Designing a minibinder for ribosomal protein bL9

The target is large ribosomal subunit protein bL9 from Gammaproteobacteria: MNIILLDKIANLGGLGDQVTVKSGYARNFLFPQGKAVPATKDNVEKFEARRAELEAKIAEQLAAANARAEKVAELAEVTIAAPAGDEGKLFGSVGTRDIADAITAAGVEVQKAEVKLPTGTLRETGEYDIDLQLHSDVITSIKVIIIAEA

The starting design is a helical minibinder of 91 residues: SRARRRRFLAQQRRLLRRAIAFAERQTRNHEIAVRALAAILAGFPRLLREREFRERIERFIERLERADLSESVRERLRDARREFERIVAAQ

The two are predicted to dock like this:
């Protein structure tokens, strides 16, 4: 009997796998416990449609992230003016929110969580290469120029 | 830098190949196939001008155009064909 698994089952497979088992095992154990359904044409089609829908959403999210990465590349850089004292030391600091806001103001929407500052906030004027993780599979970078506020 | 840009383009090509393969596997669900096509066109316009991807997408669109589609899916496919032609024509 062909079945579709609804859960991970040791020695059989994982969620969504179509496997062949003895009819008694399916009818007396798997089906009553909600661990599988018969691999009928209707069930196979329903399960395939749900998987395809999820994968389509993943592709759409990836495409959107990649389109944002291309727009960031077109900007190439953003400038942030911040209050500074002697020798380029900032009175405060520039963090992920400040960088995300600057990029968003320049025309590409970026969230604070997408900005990576592995060594912490920036405390001096200068030029910095800042990584953006726009999606788990999409990383790009932008030059952030910090200047003293007049 | 040249190395960072080369790595970024390699990543984009891998992602694009994966997205196209997904779309091509949708042999029975034409709505999902056209939806995936639209996402590819929106996300990778620069790479679609390259010969490898341009020819592969052209063949995929032709396959869908020959399929028995609902009118709503056919209309979305026409929109996708127009967008593809716009991308290929851009310099």
């Amino acid at each position: 009997m062909n079945i579709i698994l609804l859960d991970k089952i040791a020695n059989l497979g994982g969620l969504g796998d179509q496997v062949t088992v003895k009819s008694g095992y399916a009818r007396n154990f798997l089906f009553p416990q909600g661990k599988a359904v018969p691999a009928t044409k209707d069930n196979v089609e329903k399960f395939e449609a749900r998987r395809a829908e999820l994968e389509a959403k993943i592709a759409e999210q990836l495409a959107a992230a990649n389109a944002r990465a291309e727009k960031v590349a077109e900007l190439a850089e953003v400038t942030i003016a911040a209050p500074a004292g002697d020798e380029g030391k900032l009175f405060g600091s520039v963090g992920t929110r400040d960088i995300a806001d600057a990029i968003t103001a320049a025309g590409v929407e970026v969230q604070k969580a997408e900005v990576k500052l592995p060594t912490g906030t920036l405390r001096e004027t200068g030029e910095y290469d800042i990584d953006l993780q726009l999606h788990s599979d999409v990383i790009t970078s932008i030059k952030v120029i910090i200047i003293a506020e007049a | 830098s040249r190395a960072r840009r080369r790595r970024f383009l390699a990543q984009q090509r891998r992602l694009l190949r994966r997205a196209i393969a997904f779309a091509e596997r949708q042999t029975r669900n034409h709505e999902i196939a056209v939806r995936a096509l639209a996402a590819i066109l929106a996300g990778f316009p620069r790479l679609l001008r390259e010969r490898e991807f341009r020819e592969r997408i052209e063949r995929f669109i032709e396959r869908l155009e020959r399929a028995d589609l609902s009118e709503s899916v056919r209309e979305r496919l026409r929109d996708a064909r127009r967008e593809f032609e716009r991308i290929v024509a851009a310099q």

The site combines a helical stretch of the target, A52 to E74, with strand residues D129 to D131 and V138 to S141 and the loop residue D137. All structures and effects on binding here are computed, not measured. Each candidate mutates the binder and is compared with the reference, the best design so far.

What does L15Y+I32T do? The binder's L15, in helix 1, rests against target L62 and D137, while I32, in helix 2, lies on target A56. The pair is predicted to weaken binding greatly, and the model cannot place the candidate reliably. Tyrosine may crowd its space, or threonine may offer too little hydrophobic surface.

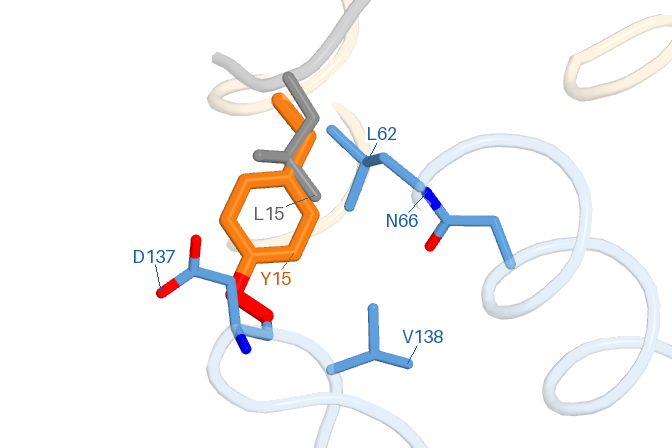
L15Y near target L62, N66, D137 and V138, with the old side chain gray, the new one orange and target residues blue. These views use one predicted model apiece and draw its polar contacts as dashes; some don't hold up in repeat predictions, and the text doesn't count them.

How does A39I fare, given that the binder's A39, in helix 2, sits against target E60? It is expected to hurt badly. No dependable pose emerges, and a likely reason is that a branched side chain cannot fit where the helices approach closely.

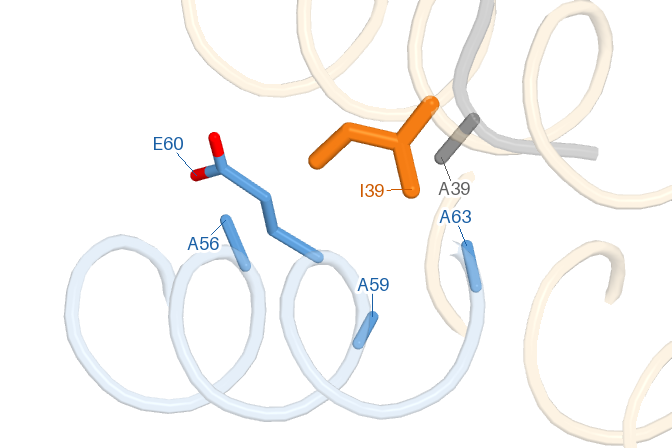
A39I with target A56, A59, E60 and A63.

What about Q11S+A39L? The binder's Q11, in helix 1, hydrogen-bonds to the backbone of target D137, and A39 again starts against E60. This candidate is far less likely to bind, by the model, and its placement is uncertain. Bulk at 39 could explain that, though the shorter serine may contribute.

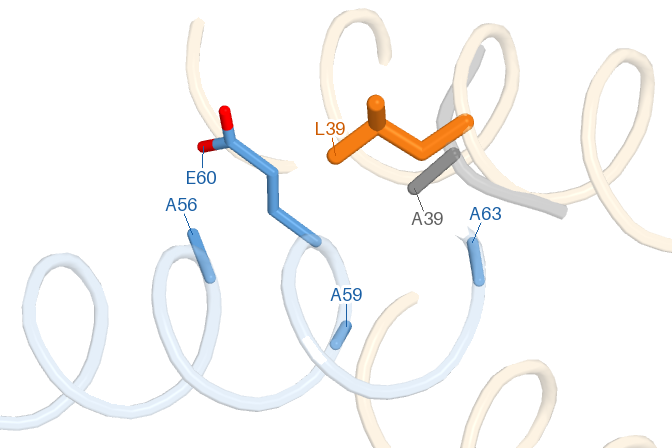
A39L beside target A56, A59, E60 and A63.

What happens with L15Y+A39L, which alters the binder's contacts with target L62 and D137 on one helix and E60 on the other? Predicted binding is again much weaker, with no trustworthy pose. Both side chains grow, so crowding is plausible, but neither can be singled out.

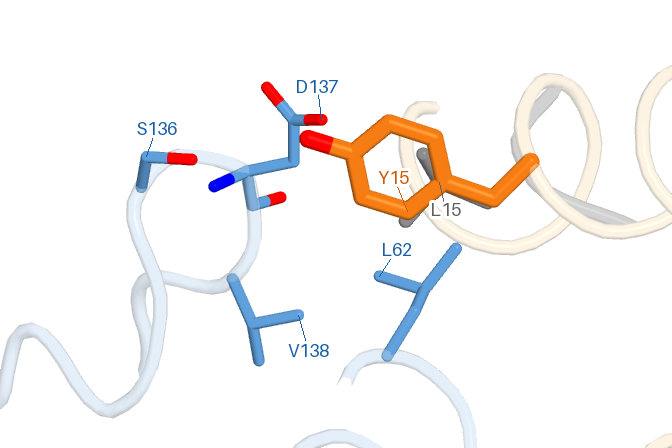
L15Y, laid onto the reference pose, with target L62, S136, D137 and V138.

Does R4K matter? The binder's R4, in helix 1, forms a salt bridge with target D129 and a hydrogen bond to S141. Predicted binding is about the same, so the reference stands. K4 pairs with target D131 instead, suggesting that either positive side chain can find a partner on this acidic strand.

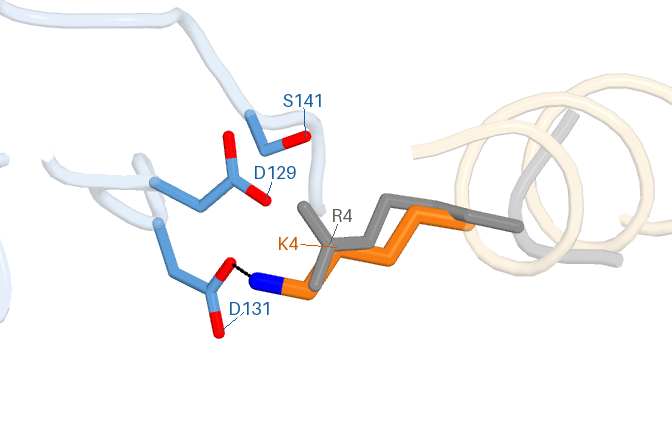
R4K with target D129, D131 and S141.

What follows from Q11T, which shortens the binder side chain that hydrogen-bonds to the backbone of target D137? It is expected to make little difference and is not kept. T11 only grazes D137, while the binder's R35 gains contact with target A56. That hydrogen bond seems dispensable, or its loss is offset.

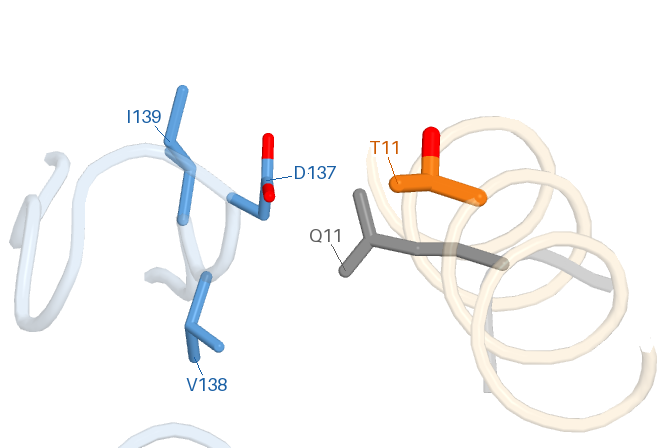
Q11T near target D137, V138 and I139.

How does A39M, with a flexible, unbranched side chain, compare with the binder's alanine against target E60? It is predicted to impair binding severely and yields no reliable pose. Flexibility apparently does not make up for extra volume.

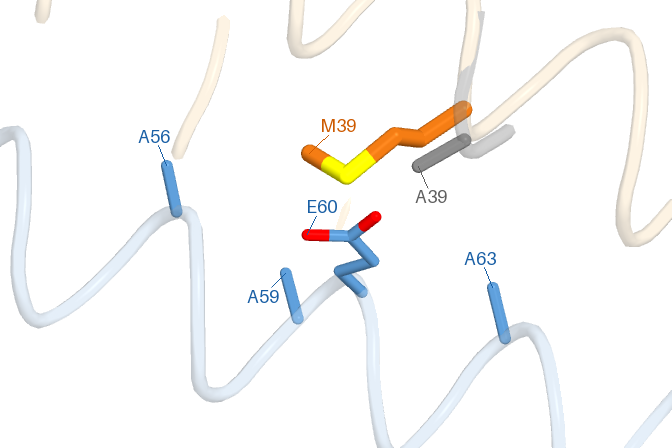
A39M among target A56, A59, E60 and A63.

And A39K, which puts a positive charge where that alanine meets the acidic E60? This too is expected to hurt greatly, leaving the binder without a clear placement. Isoleucine, methionine and lysine differ in chemistry but all exceed alanine in size, which points to lack of room.

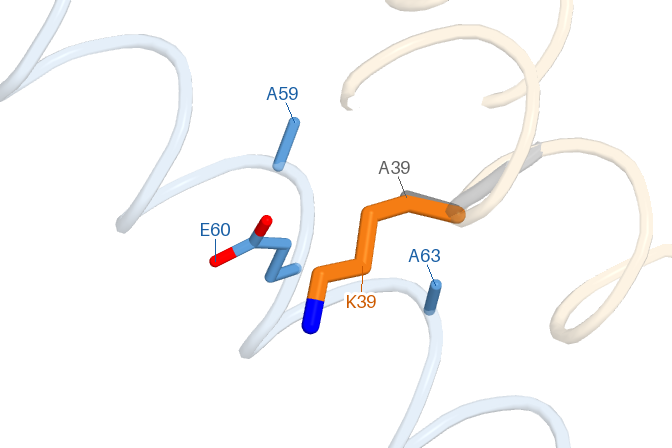
A39K, laid onto the reference pose, with target A59, E60 and A63.

What is the effect of R18H+R35F? The binder's R18, in helix 1, forms a salt bridge with target D137. R35, in helix 2, bridges to E53 and E60 and also lies along E60. Binding becomes far less likely, by the model, and the pose is unresolved. Losing positive charge opposite these acids is a probable cause, though each mutation's share is unknown.

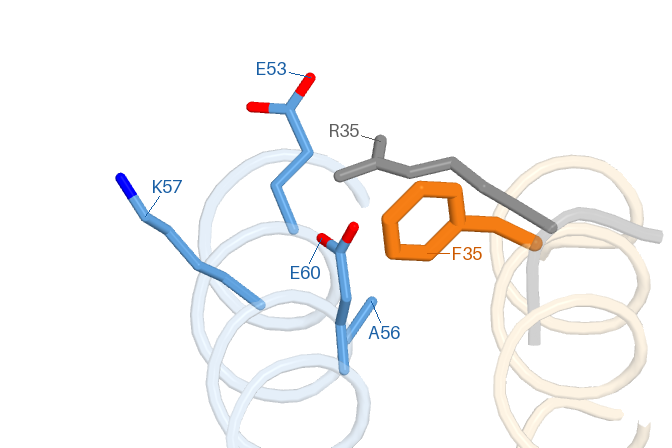
R35F with target E53, A56, K57 and E60.

How does F44K behave, when the binder's F44, in the loop after helix 2, leans on target N66? It is predicted to weaken binding sharply, with no convincing pose. The ring may supply a broad packing surface, or support the loop, in a way lysine cannot.

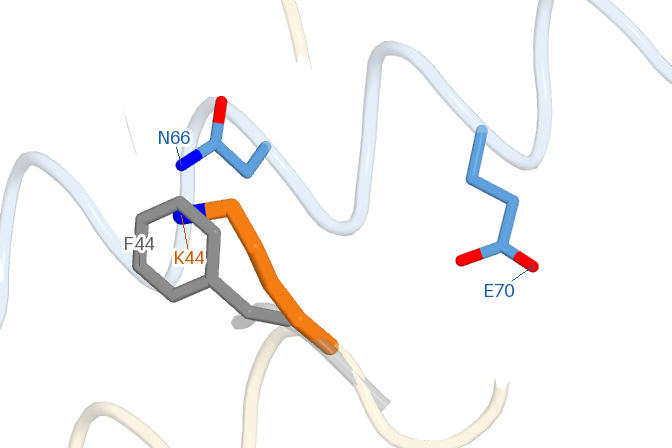
F44K beside target N66 and E70.

What does Q26E change? The binder's Q26, a loop residue, only brushes target A52. Predicted binding is essentially level, and the reference stays. E26 is just as peripheral, which probably explains the tolerance. Elsewhere, the binder's F22 gains contact with target A59, and Q11 loses its hydrogen bond to D137.

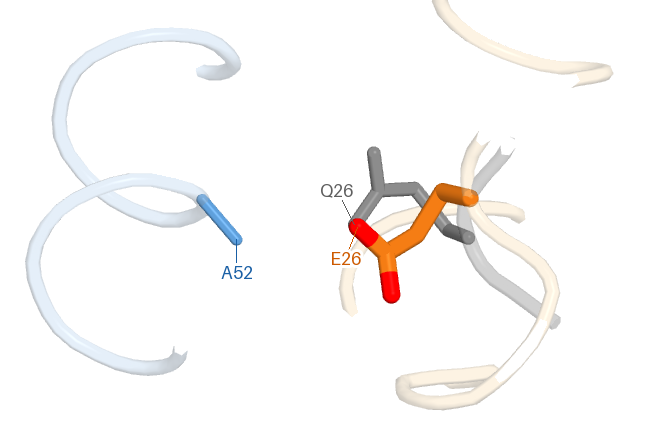
Q26E next to target A52.

Where does F22Y lead? The binder's F22, in helix 1, lies across target A52, E55 and A56. The mutation is expected to hurt, though less than the earlier losses, and the pose is uncertain. The added hydroxyl may lack room or a hydrogen-bonding partner on this alanine-rich patch.

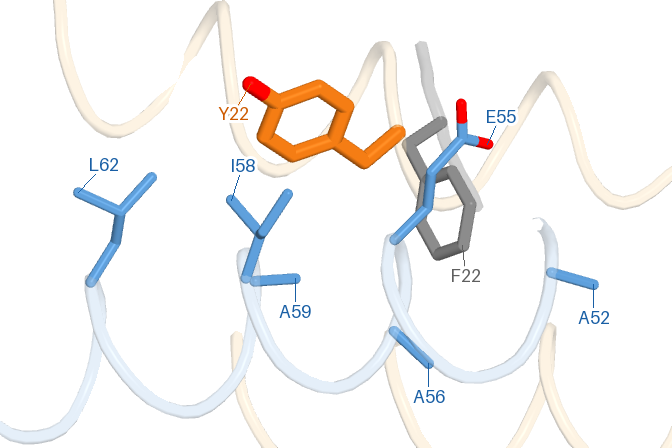
F22Y with target A52, E55, A56, I58, A59 and L62.

What comes of F8L+A42G? The binder's F8, in helix 1, rests on target A69 and T140, and A42, in helix 2, scarcely reaches A67. The pair is predicted to improve binding and becomes the reference. L8 only skims target I139 and T140, and G42 remains marginal to A67. These contacts do not explain the gain, and neither mutation can take the credit alone.

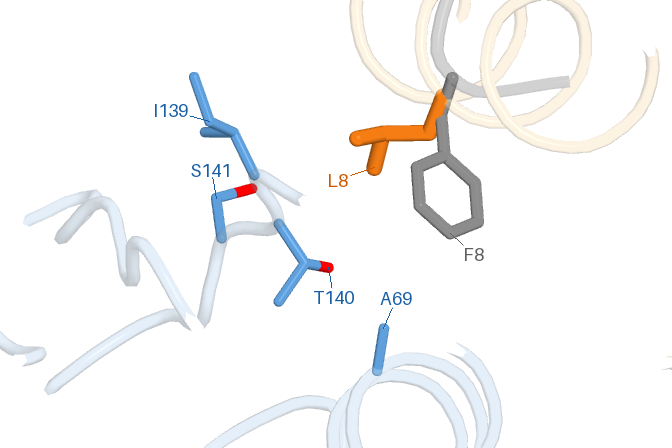
F8L near target A69, I139, T140 and S141.

How does Q11I+L15A compare? In the new reference, the binder's Q11 hydrogen-bonds to the backbone of target I139, and L15 sits against L62. The candidate is much less likely to bind, by the model, and cannot be placed with confidence. Since Q11T was tolerated earlier, lost hydrophobic packing at 15 is a reasonable suspect, but isoleucine at 11 could also be responsible.

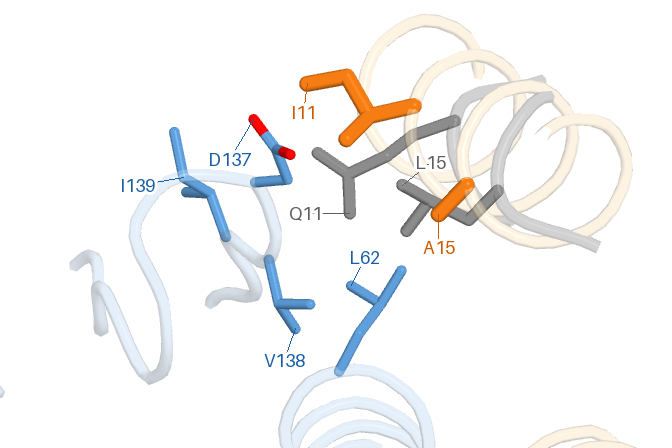
Q11I+L15A with target L62, D137, V138 and I139.

What does A19I do, at a position in the binder's helix 1 that has no consistent contact with the target? It is predicted to strengthen binding greatly and is carried forward into the reference. I19 now packs against target A59. The larger hydrophobic side chain probably fills a gap over that small residue, extending the patch between the binder's L15 and F22.

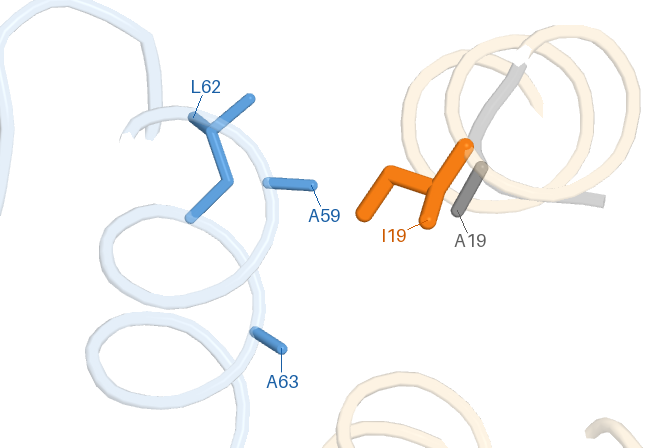
A19I with target A59, L62 and A63.

What about L8Q+Q12A? In the reference, the binder's L8 rests on target T140, while Q12, also in helix 1, lies against N66 and hydrogen-bonds to it. The pair is expected to help, and both mutations enter the reference. Q8 keeps the packing on T140 and adds a hydrogen bond to it, A12 hardly reaches N66, and the binder's R5 gains a salt bridge with target E70. The new polar contacts may outweigh the lost one, though the two mutations are not tested separately.

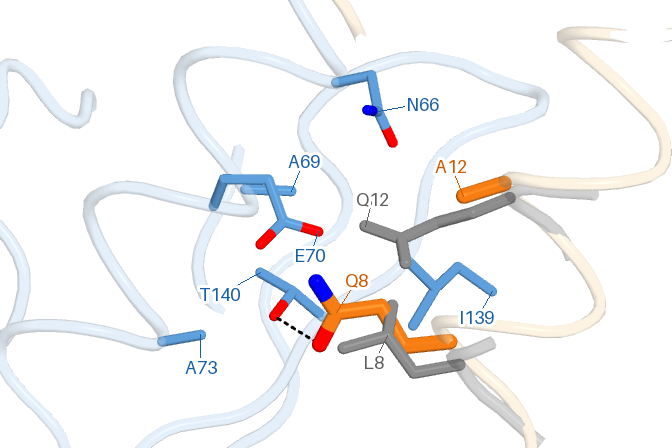
L8Q+Q12A with target N66, A69, E70, A73, I139 and T140.

How does Q8N+F44R fare? The binder's Q8 packs against and hydrogen-bonds to target T140, and F44 now covers A63 and N66. The pair is predicted to impair binding severely, gives no dependable pose and is not kept. As with F44K, a charged side chain replaces the ring, which may be explanation enough, although asparagine may also fall short of T140.

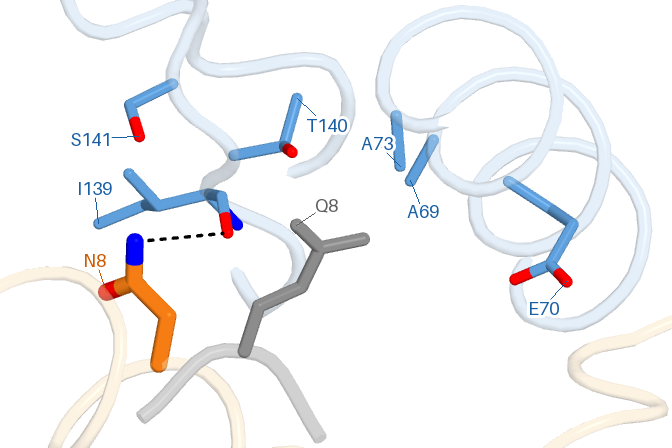
Q8N near target A69, E70, A73, I139, T140 and S141.

The best design overall carries F8Q+Q12A+A19I+A42G relative to the start. It has a confidently modelled interface and is predicted to bind far better than the starting design: SRARRRRQLAQARRLLRRIIAFAERQTRNHEIAVRALAAILGGFPRLLREREFRERIERFIERLERADLSESVRERLRDARREFERIVAAQ

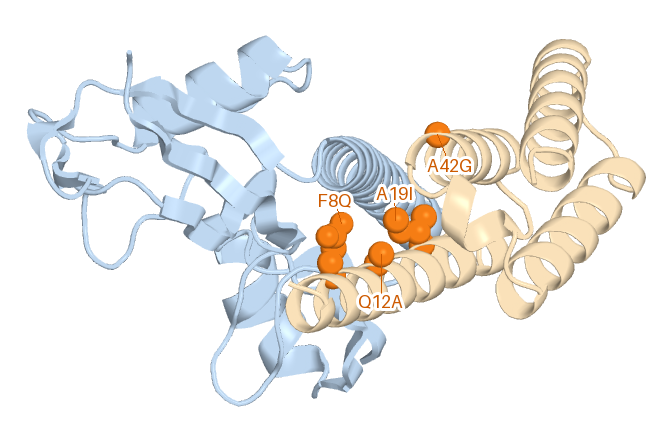
The whole final complex, with the target pale blue, the binder pale orange and side chains that differ from the start as orange spheres.

For this target, the predictions favor a hydrophobic face on the binder, with L15, I19, F22 and I32 covering target A52, A56, A59 and L62, and F44 over A63 and N66. Isoleucine at 19 has the clearest support of any gain. They also favor a small residue at binder position 39, opposite target E60. Nearby, the backbone of the binder's G43 hydrogen-bonds to target N66.

Around this core, the modelled interface sets binder arginines against target acids: R4 with D131, R5 with E70, R18 with D137, R35 with E53 and E60, and R46 with E70 and E74. The binder's Q8 and Q11 supply hydrogen bonds to target T140 and the I139 backbone. Positions 4, 11 and 26 allow some variation, tolerating lysine, threonine and glutamate respectively in the starting design.

The predictions argue against bulk at 39, tyrosine at 22 and a positive side chain in place of F44. On the less certain evidence of paired mutations, they also favor keeping leucine at 15, isoleucine at 32 and the arginines at 18 and 35.